We began with a nanobody set against galectin-related protein isoform X2. Structures and outcomes alike came from computation rather than experiment.

Our target: MHNLILNHIKLSLCCHGNTLCFQEVPFRGHITGGLQPGKKVILVGVVDPSPDRFYIALTCGRGSREPPPNVALELCVRFKDRQILRRACMSGSWGEVERAVPFFPFIKDQPFKVEIRCEHGRFQALVDGQQLFSFQHRVLPLSHVDTLWIKGSLKITKLA

Our starting design: QVQLVESGGGSVQAGGSLRLSCAASGSISSINIMGWFRQAPGKEREGVAALWTSSGITYYANSVKGRFTVSLDNAKNTVYLQMNSLKPEDTALYYCAANVYGIGGGLEPEYYDYWGQGTQVTVSA

Numbering ran sequentially along each chain, without an antibody scheme. The nanobody's CDR3 loop lay across the target's strands, with I103 against a largely nonpolar patch and E110 and D113 paired with target arginines. In CDR2, W52 and S55 met the target loop carrying E66 and P67. This was our first baseline.

## Round 1

We swapped in I103E and Y111R. I103 had touched target A57, V71, E74, W149 and K151, and Y111 target L85, R87 and V97. Should the binder carry both, its affinity was predicted to fall. No reliable pose emerged, but each new charge may have been repelled, by target E74 and R87 respectively.

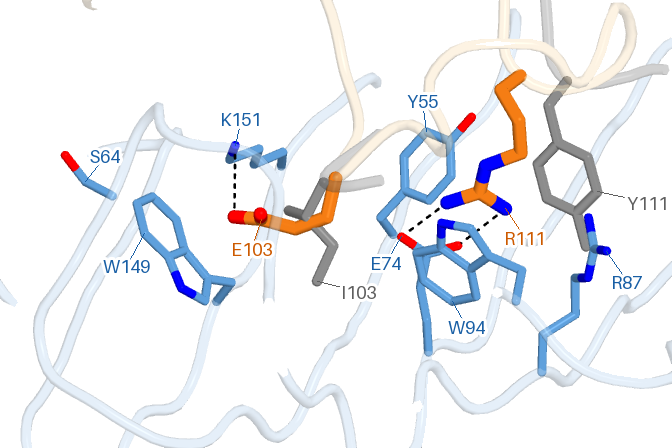
Binder I103E and Y111R, old side chains gray and new ones orange, with target residues including E74, R87 and W149 in blue. Only one of the repeated predictions is pictured each time, with dashes for its possible hydrogen bonds; the discussion ignores those that don't recur across predictions.

## Round 2

I103V and Y111N altered the same two contacts, while Y114G removed a ring with no steady partner. With these swaps, affinity was expected to decrease. The placement was uncertain, leaving lost packing only a guess.

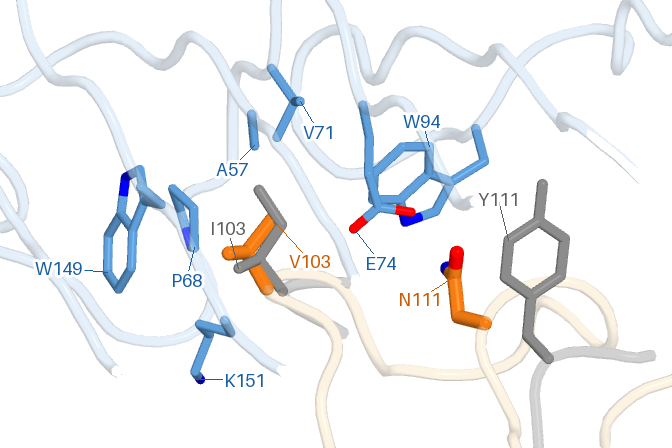
Binder I103V and Y111N with target V71, W94 and W149.

## Round 3

I103V returned with D113S, which replaced an aspartate salt-bridged to target R53. In this variant, predicted recognition was about the same, and we kept the baseline. Valine seemed tolerable here, though no clear pose showed why.

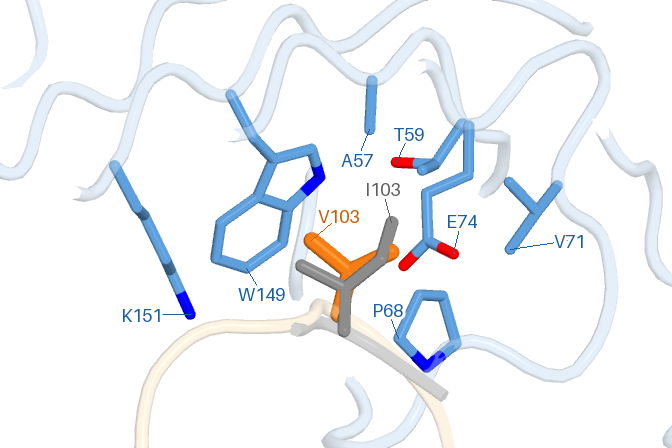
Binder I103V with target A57, V71 and W149.

## Round 4

Next came Y101L, I103F and Y111G. Y101 had rested on target Y55, K151 and G152, I103 on the nonpolar patch, and Y111 around target R87. The predicted binding outlook was positive, and all three entered the baseline.

L101 kept target Y55 and hydrogen-bonded through its backbone to K151. F103 kept its backbone bond to target E74 and newly reached T59, P68 and W94, while G111 only grazed target R87. Perhaps the phenyl ring filled the patch better, but no swap was tested alone.

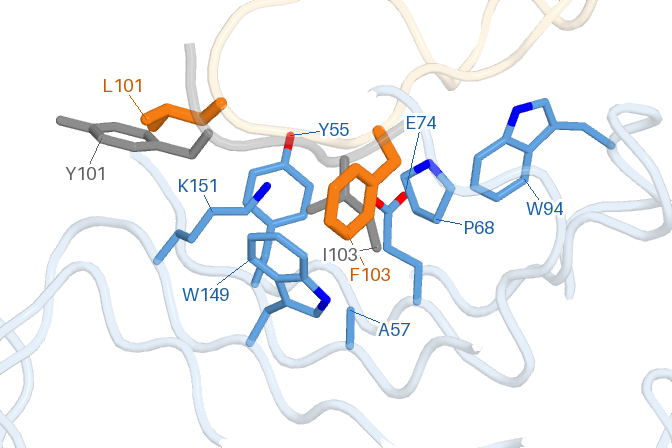
Binder I103F and Y101L with target Y55, P68, W94 and W149.

## Round 5

We tried I57Y, Y59H and G102S. I57 had leaned on target P67, Y59 had brushed target P67 and G92, and G102 target Y55, E74 and K151. Should the binder carry these, its modelled affinity would fall. Without a dependable pose, the contacts offered no explanation.

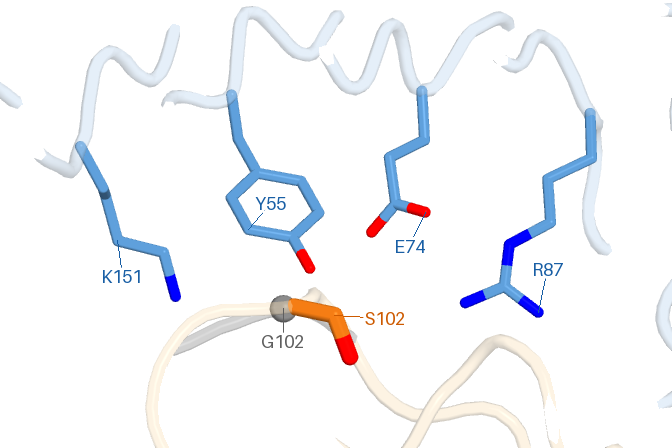
Binder G102S with target Y55, E74 and K151.

## Round 6

W52V and D113W replaced the tryptophan lying against target E66 and P67 and the aspartate paired with target R53. In that event, affinity was expected to decrease sharply. The new contacts were unresolved, but valine could not supply tryptophan's side-chain hydrogen bond, nor tryptophan a salt bridge, and either loss might have mattered.

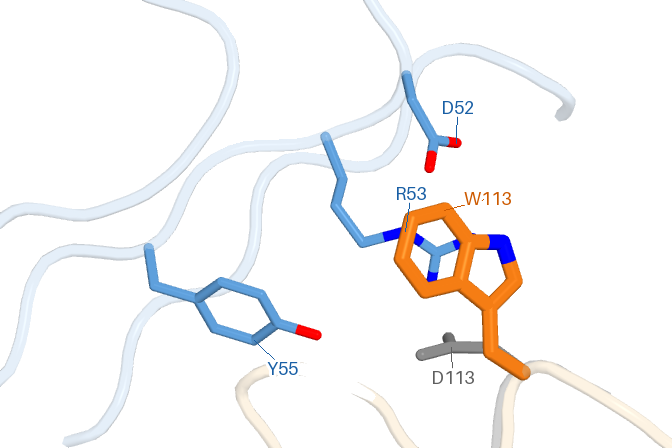
Binder D113W, laid onto the earlier pose, with target D52, R53 and Y55.

## Round 7

This round combined L101I, F103E, G105F and D113E. L101 had touched target Y55, F103 the nonpolar patch and D113 target R53, while G105 skimmed target R87 and W94. Predicted recognition was far poorer. No pose was trustworthy, though burying a charge beside target E74 was again a plausible cost.

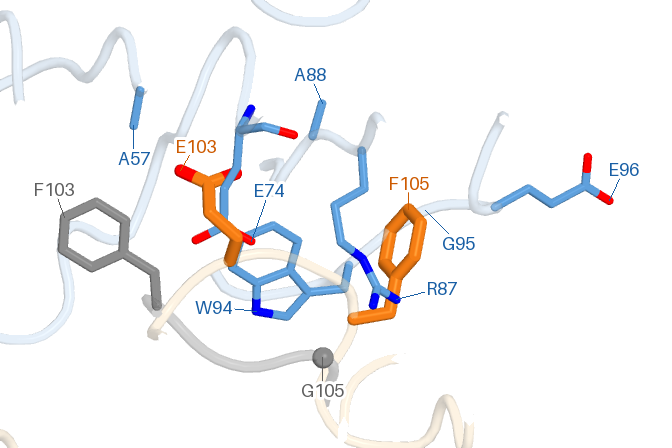
Binder F103E and G105F, laid onto the earlier pose, with target E74, R87 and W94.

## Round 8

We made I33A and G104L. I33, in CDR1, had no steady partner, and G104 only brushed target E74, R87 and W94. The computed binding outlook was favorable, and both joined the baseline.

L104 settled against target R87 and W94, while A33 still made no steady contact, suggesting without proving that leucine's added surface helped. Binder E110 also gained a salt bridge to target R87, though binder I57 and D113 lost some packing.

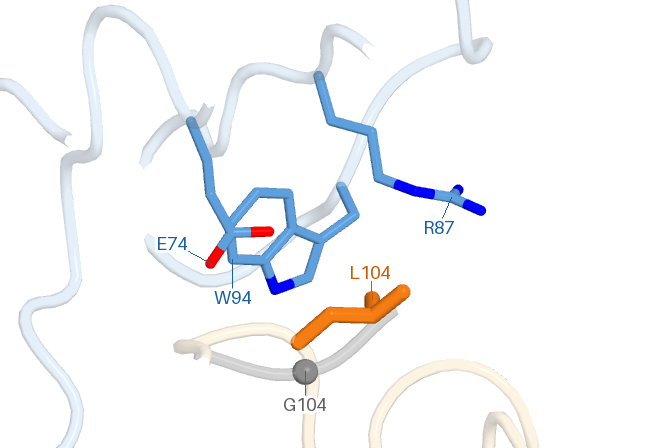
Binder G104L with target E74, R87 and W94.

## Round 9

L101E and L104W replaced leucines, the first against target R53, Y55 and G152, the second against target R87 and W94. Should the binder carry both, its affinity was predicted to fall steeply. With the geometry unsettled, we could only suspect lost nonpolar contact at 101 or crowding at 104.

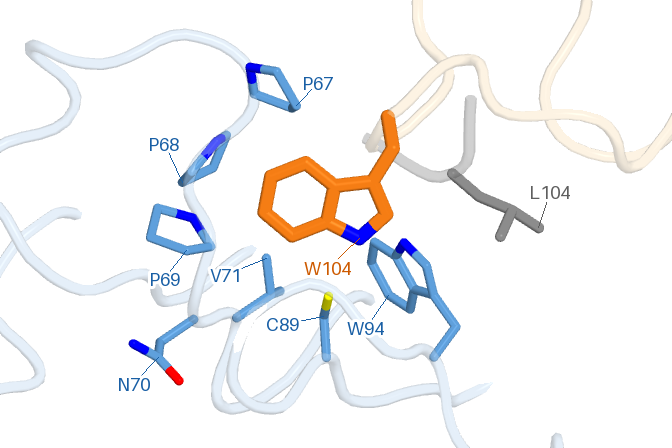
Binder L104W, laid onto the earlier pose, with target P68, V71 and W94.

## Round 10

We combined N32F, I57T, L101W and F103I. N32 and I57 had lightly touched target E66, while L101 sat on target Y55 and F103 on the nonpolar patch. With these four, affinity was expected to decrease greatly. No firm pose emerged, and a poorer fit at 101 and 103 was just one possibility.

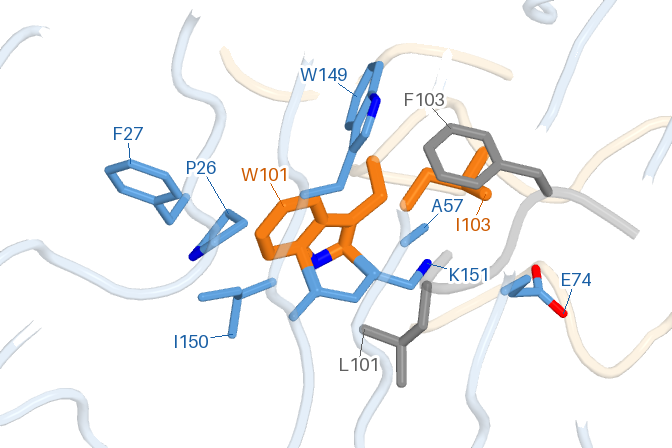
Binder F103I and L101W with target A57, E74, W149 and K151.

## Round 11

L101Y and F103L revisited the residues on target Y55 and the nonpolar patch. In this variant, modelled recognition was poorer. Y101 still touched target Y55 but lacked the backbone bond to K151. L103 gained target V71 while losing A57, T59 and K151. Either loss could have accounted for the decline.

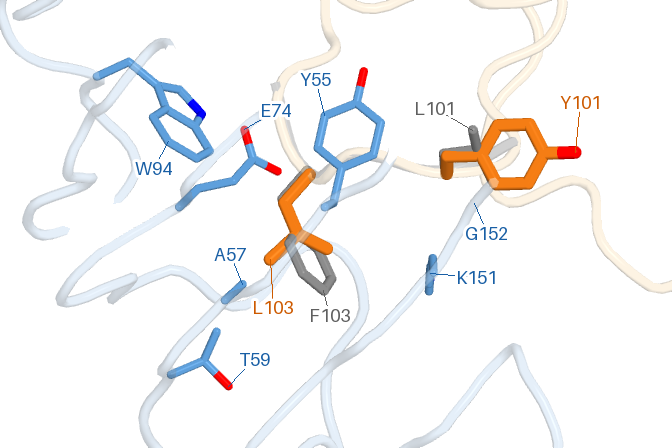
Binder F103L and L101Y with target Y55, A57, T59 and K151.

## Round 12

Next were N32T, I57T, G105V and G111Y. N32 had grazed target E66 and K151, I57 had grazed target R65 through P67, and neither glycine had a steady partner. The predicted binding outlook was strongly positive, and all four entered the baseline.

T57 hydrogen-bonded to the backbone of target E66 and, like V105, lay against target P67. Y111 met target W94, while T32 held no steady contact. Binder V100 also gained packing against target R53 and a backbone bond to target Y55, though binder E110 lost its bridge to target R87. The benefit was plausibly shared among several contacts.

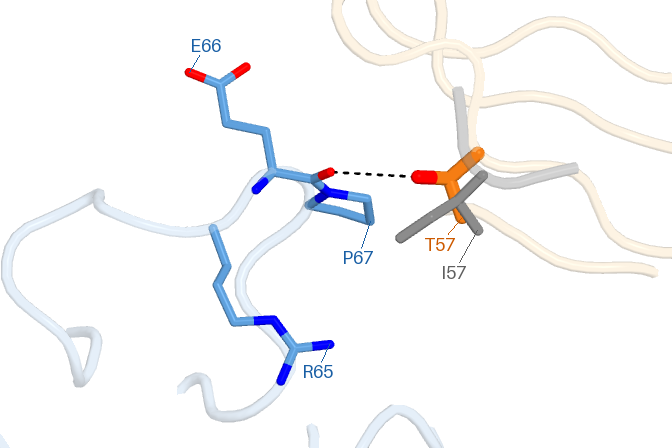
Binder I57T with target R65, E66 and P67.

## Round 13

We tried W52Y and L101I. W52 had hydrogen-bonded to target E66 and covered P67, and L101 had rested on target Y55. Should the binder carry this pair, its computed affinity would fall sharply. The pose was uncertain, but a smaller ring or a branch nearer the backbone may have spoiled the fit.

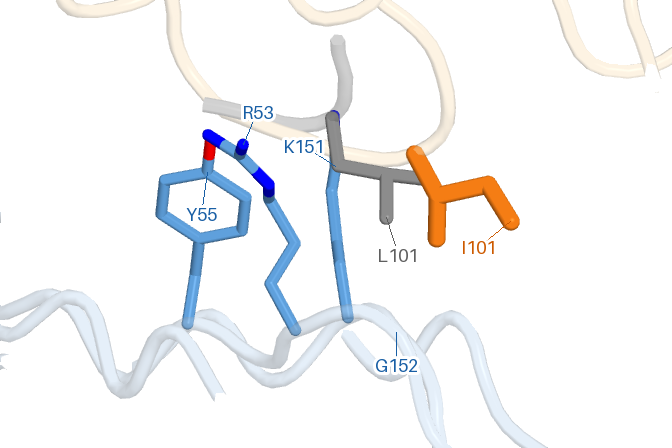
Binder L101I with target R53, Y55 and K151.

## Round 14

S55K and Y114W replaced residues hydrogen-bonded to the target's E66 backbone and D52, respectively. In that event, affinity was expected to decrease greatly. We had no reliable new contacts, but both swaps traded a hydroxyl for more bulk, possibly breaking those bonds.

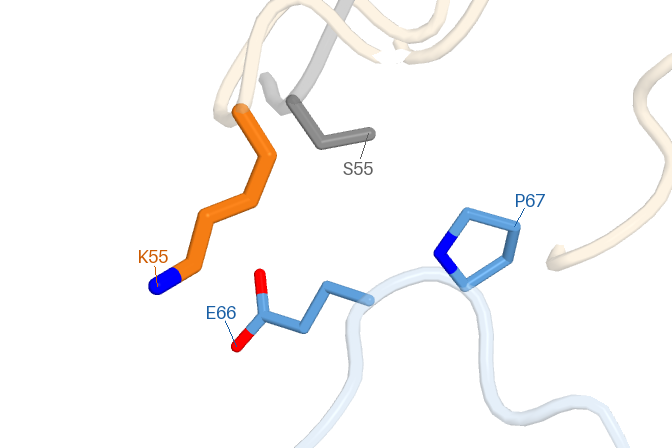
Binder S55K with target E66 and P67.

## Round 15

L101M and Y114G changed the leucine on target Y55 and the tyrosine bonded to target D52. Predicted recognition was far poorer. The placement stayed unclear, although methionine's flexibility or the missing tyrosine bond might have contributed.

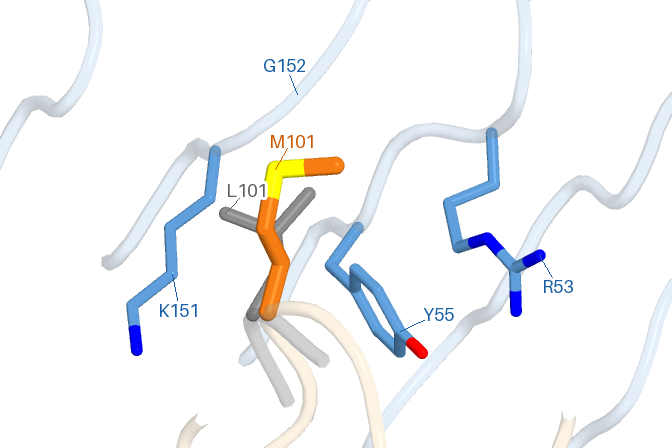
Binder L101M with target Y55, K151 and G152.

## Round 16

L104P and Y111W altered two residues resting on target W94, with L104 also touching target R87. The modelled binding outlook was strongly negative. Lacking a settled pose, we could only infer that proline might distort the loop or tryptophan crowd it.

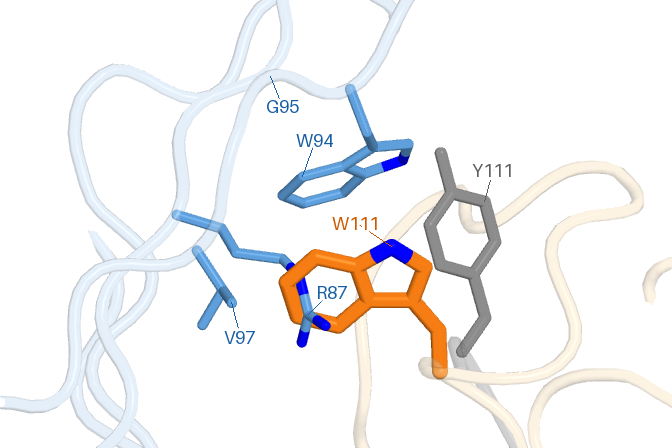
Binder Y111W, laid onto the earlier pose, with target R87, W94 and V97.

## Round 17

We made N99S, L104I and Y114W. N99 had skimmed target R53 and Y55, L104 had covered target R87 and W94, and Y114 had bonded to target D52. Should the binder carry all three, its affinity was predicted to fall steeply. No dependable pose explained it, and although Y114W had now featured in two large losses, it never appeared alone.

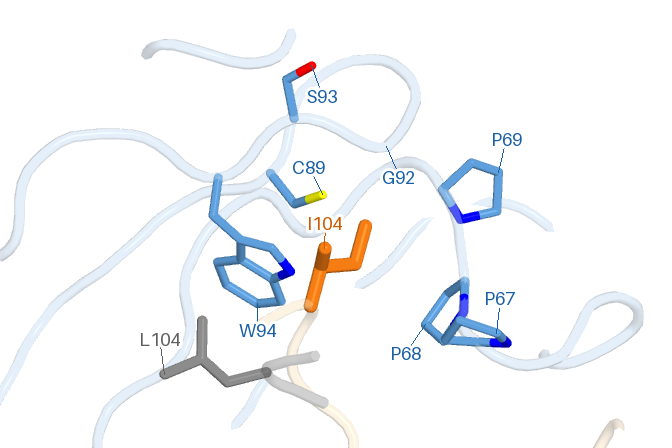
Binder L104I, laid onto the earlier pose, with target P68, C89 and W94.

## Round 18

T57V and Y111I replaced the threonine bonded to target E66 and the tyrosine on target W94. With these swaps, affinity was expected to decrease. V57 kept target P67 but, having no hydroxyl, lost the hydrogen bond. I111 left target W94 and merely brushed R87. Either change could have been responsible.

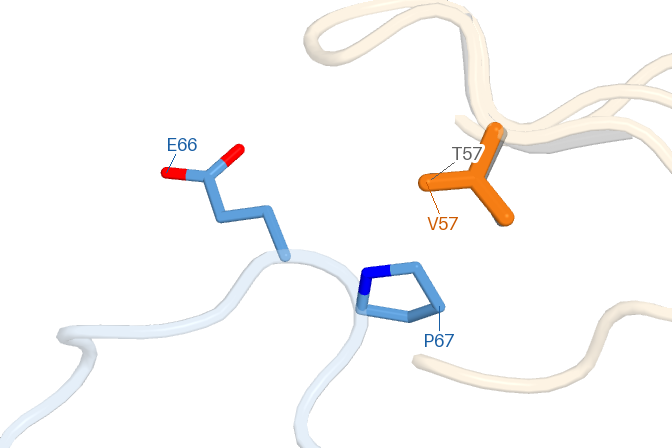
Binder T57V with target E66 and P67.

## The design and its lessons

The best design came from round 12, with far better predicted binding than the start. It carried N32T, I33A, I57T, Y101L, I103F, G104L and G105V, with tyrosine restored at 111.

Its sequence: QVQLVESGGGSVQAGGSLRLSCAASGSISSITAMGWFRQAPGKEREGVAALWTSSGTTYYANSVKGRFTVSLDNAKNTVYLQMNSLKPEDTALYYCAANVLGFLVGLEPEYYDYWGQGTQVTVSA

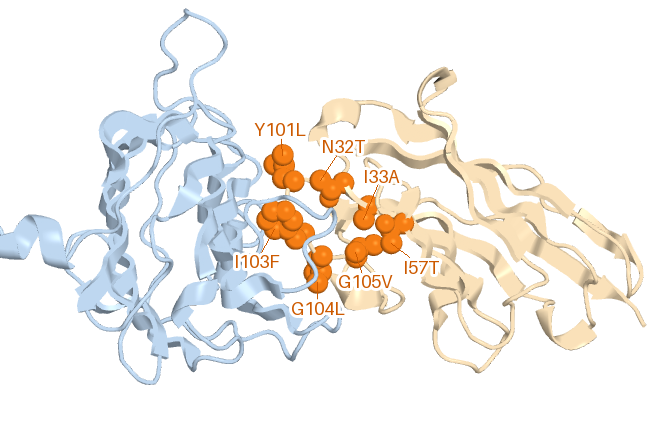
The whole final complex, target pale blue and binder pale orange, with side chains that differ from the start as orange spheres.

So what did this target want? The predictions favored a nonpolar CDR3 core: L101 on target Y55, F103 across the patch around target A57 and W149, L104 and Y111 on target W94, and V105 on target P67. Backbone bonds from binder positions 100, 101 and 103 accompanied that packing.

Around the core, they favored polar partners: binder W52 and the small hydroxyl residues S54, S55 and T57 at target E66, acidic D113 against target R53 and R78, and Y114 bonded to target D52.

They disfavored designs with glutamate at binder positions 101 or 103, replacements for the leucines at 101 and 104, even similar ones, or losses among those polar partners. Because the swaps always came in groups, these preferences were firmer for the combination than for any single residue.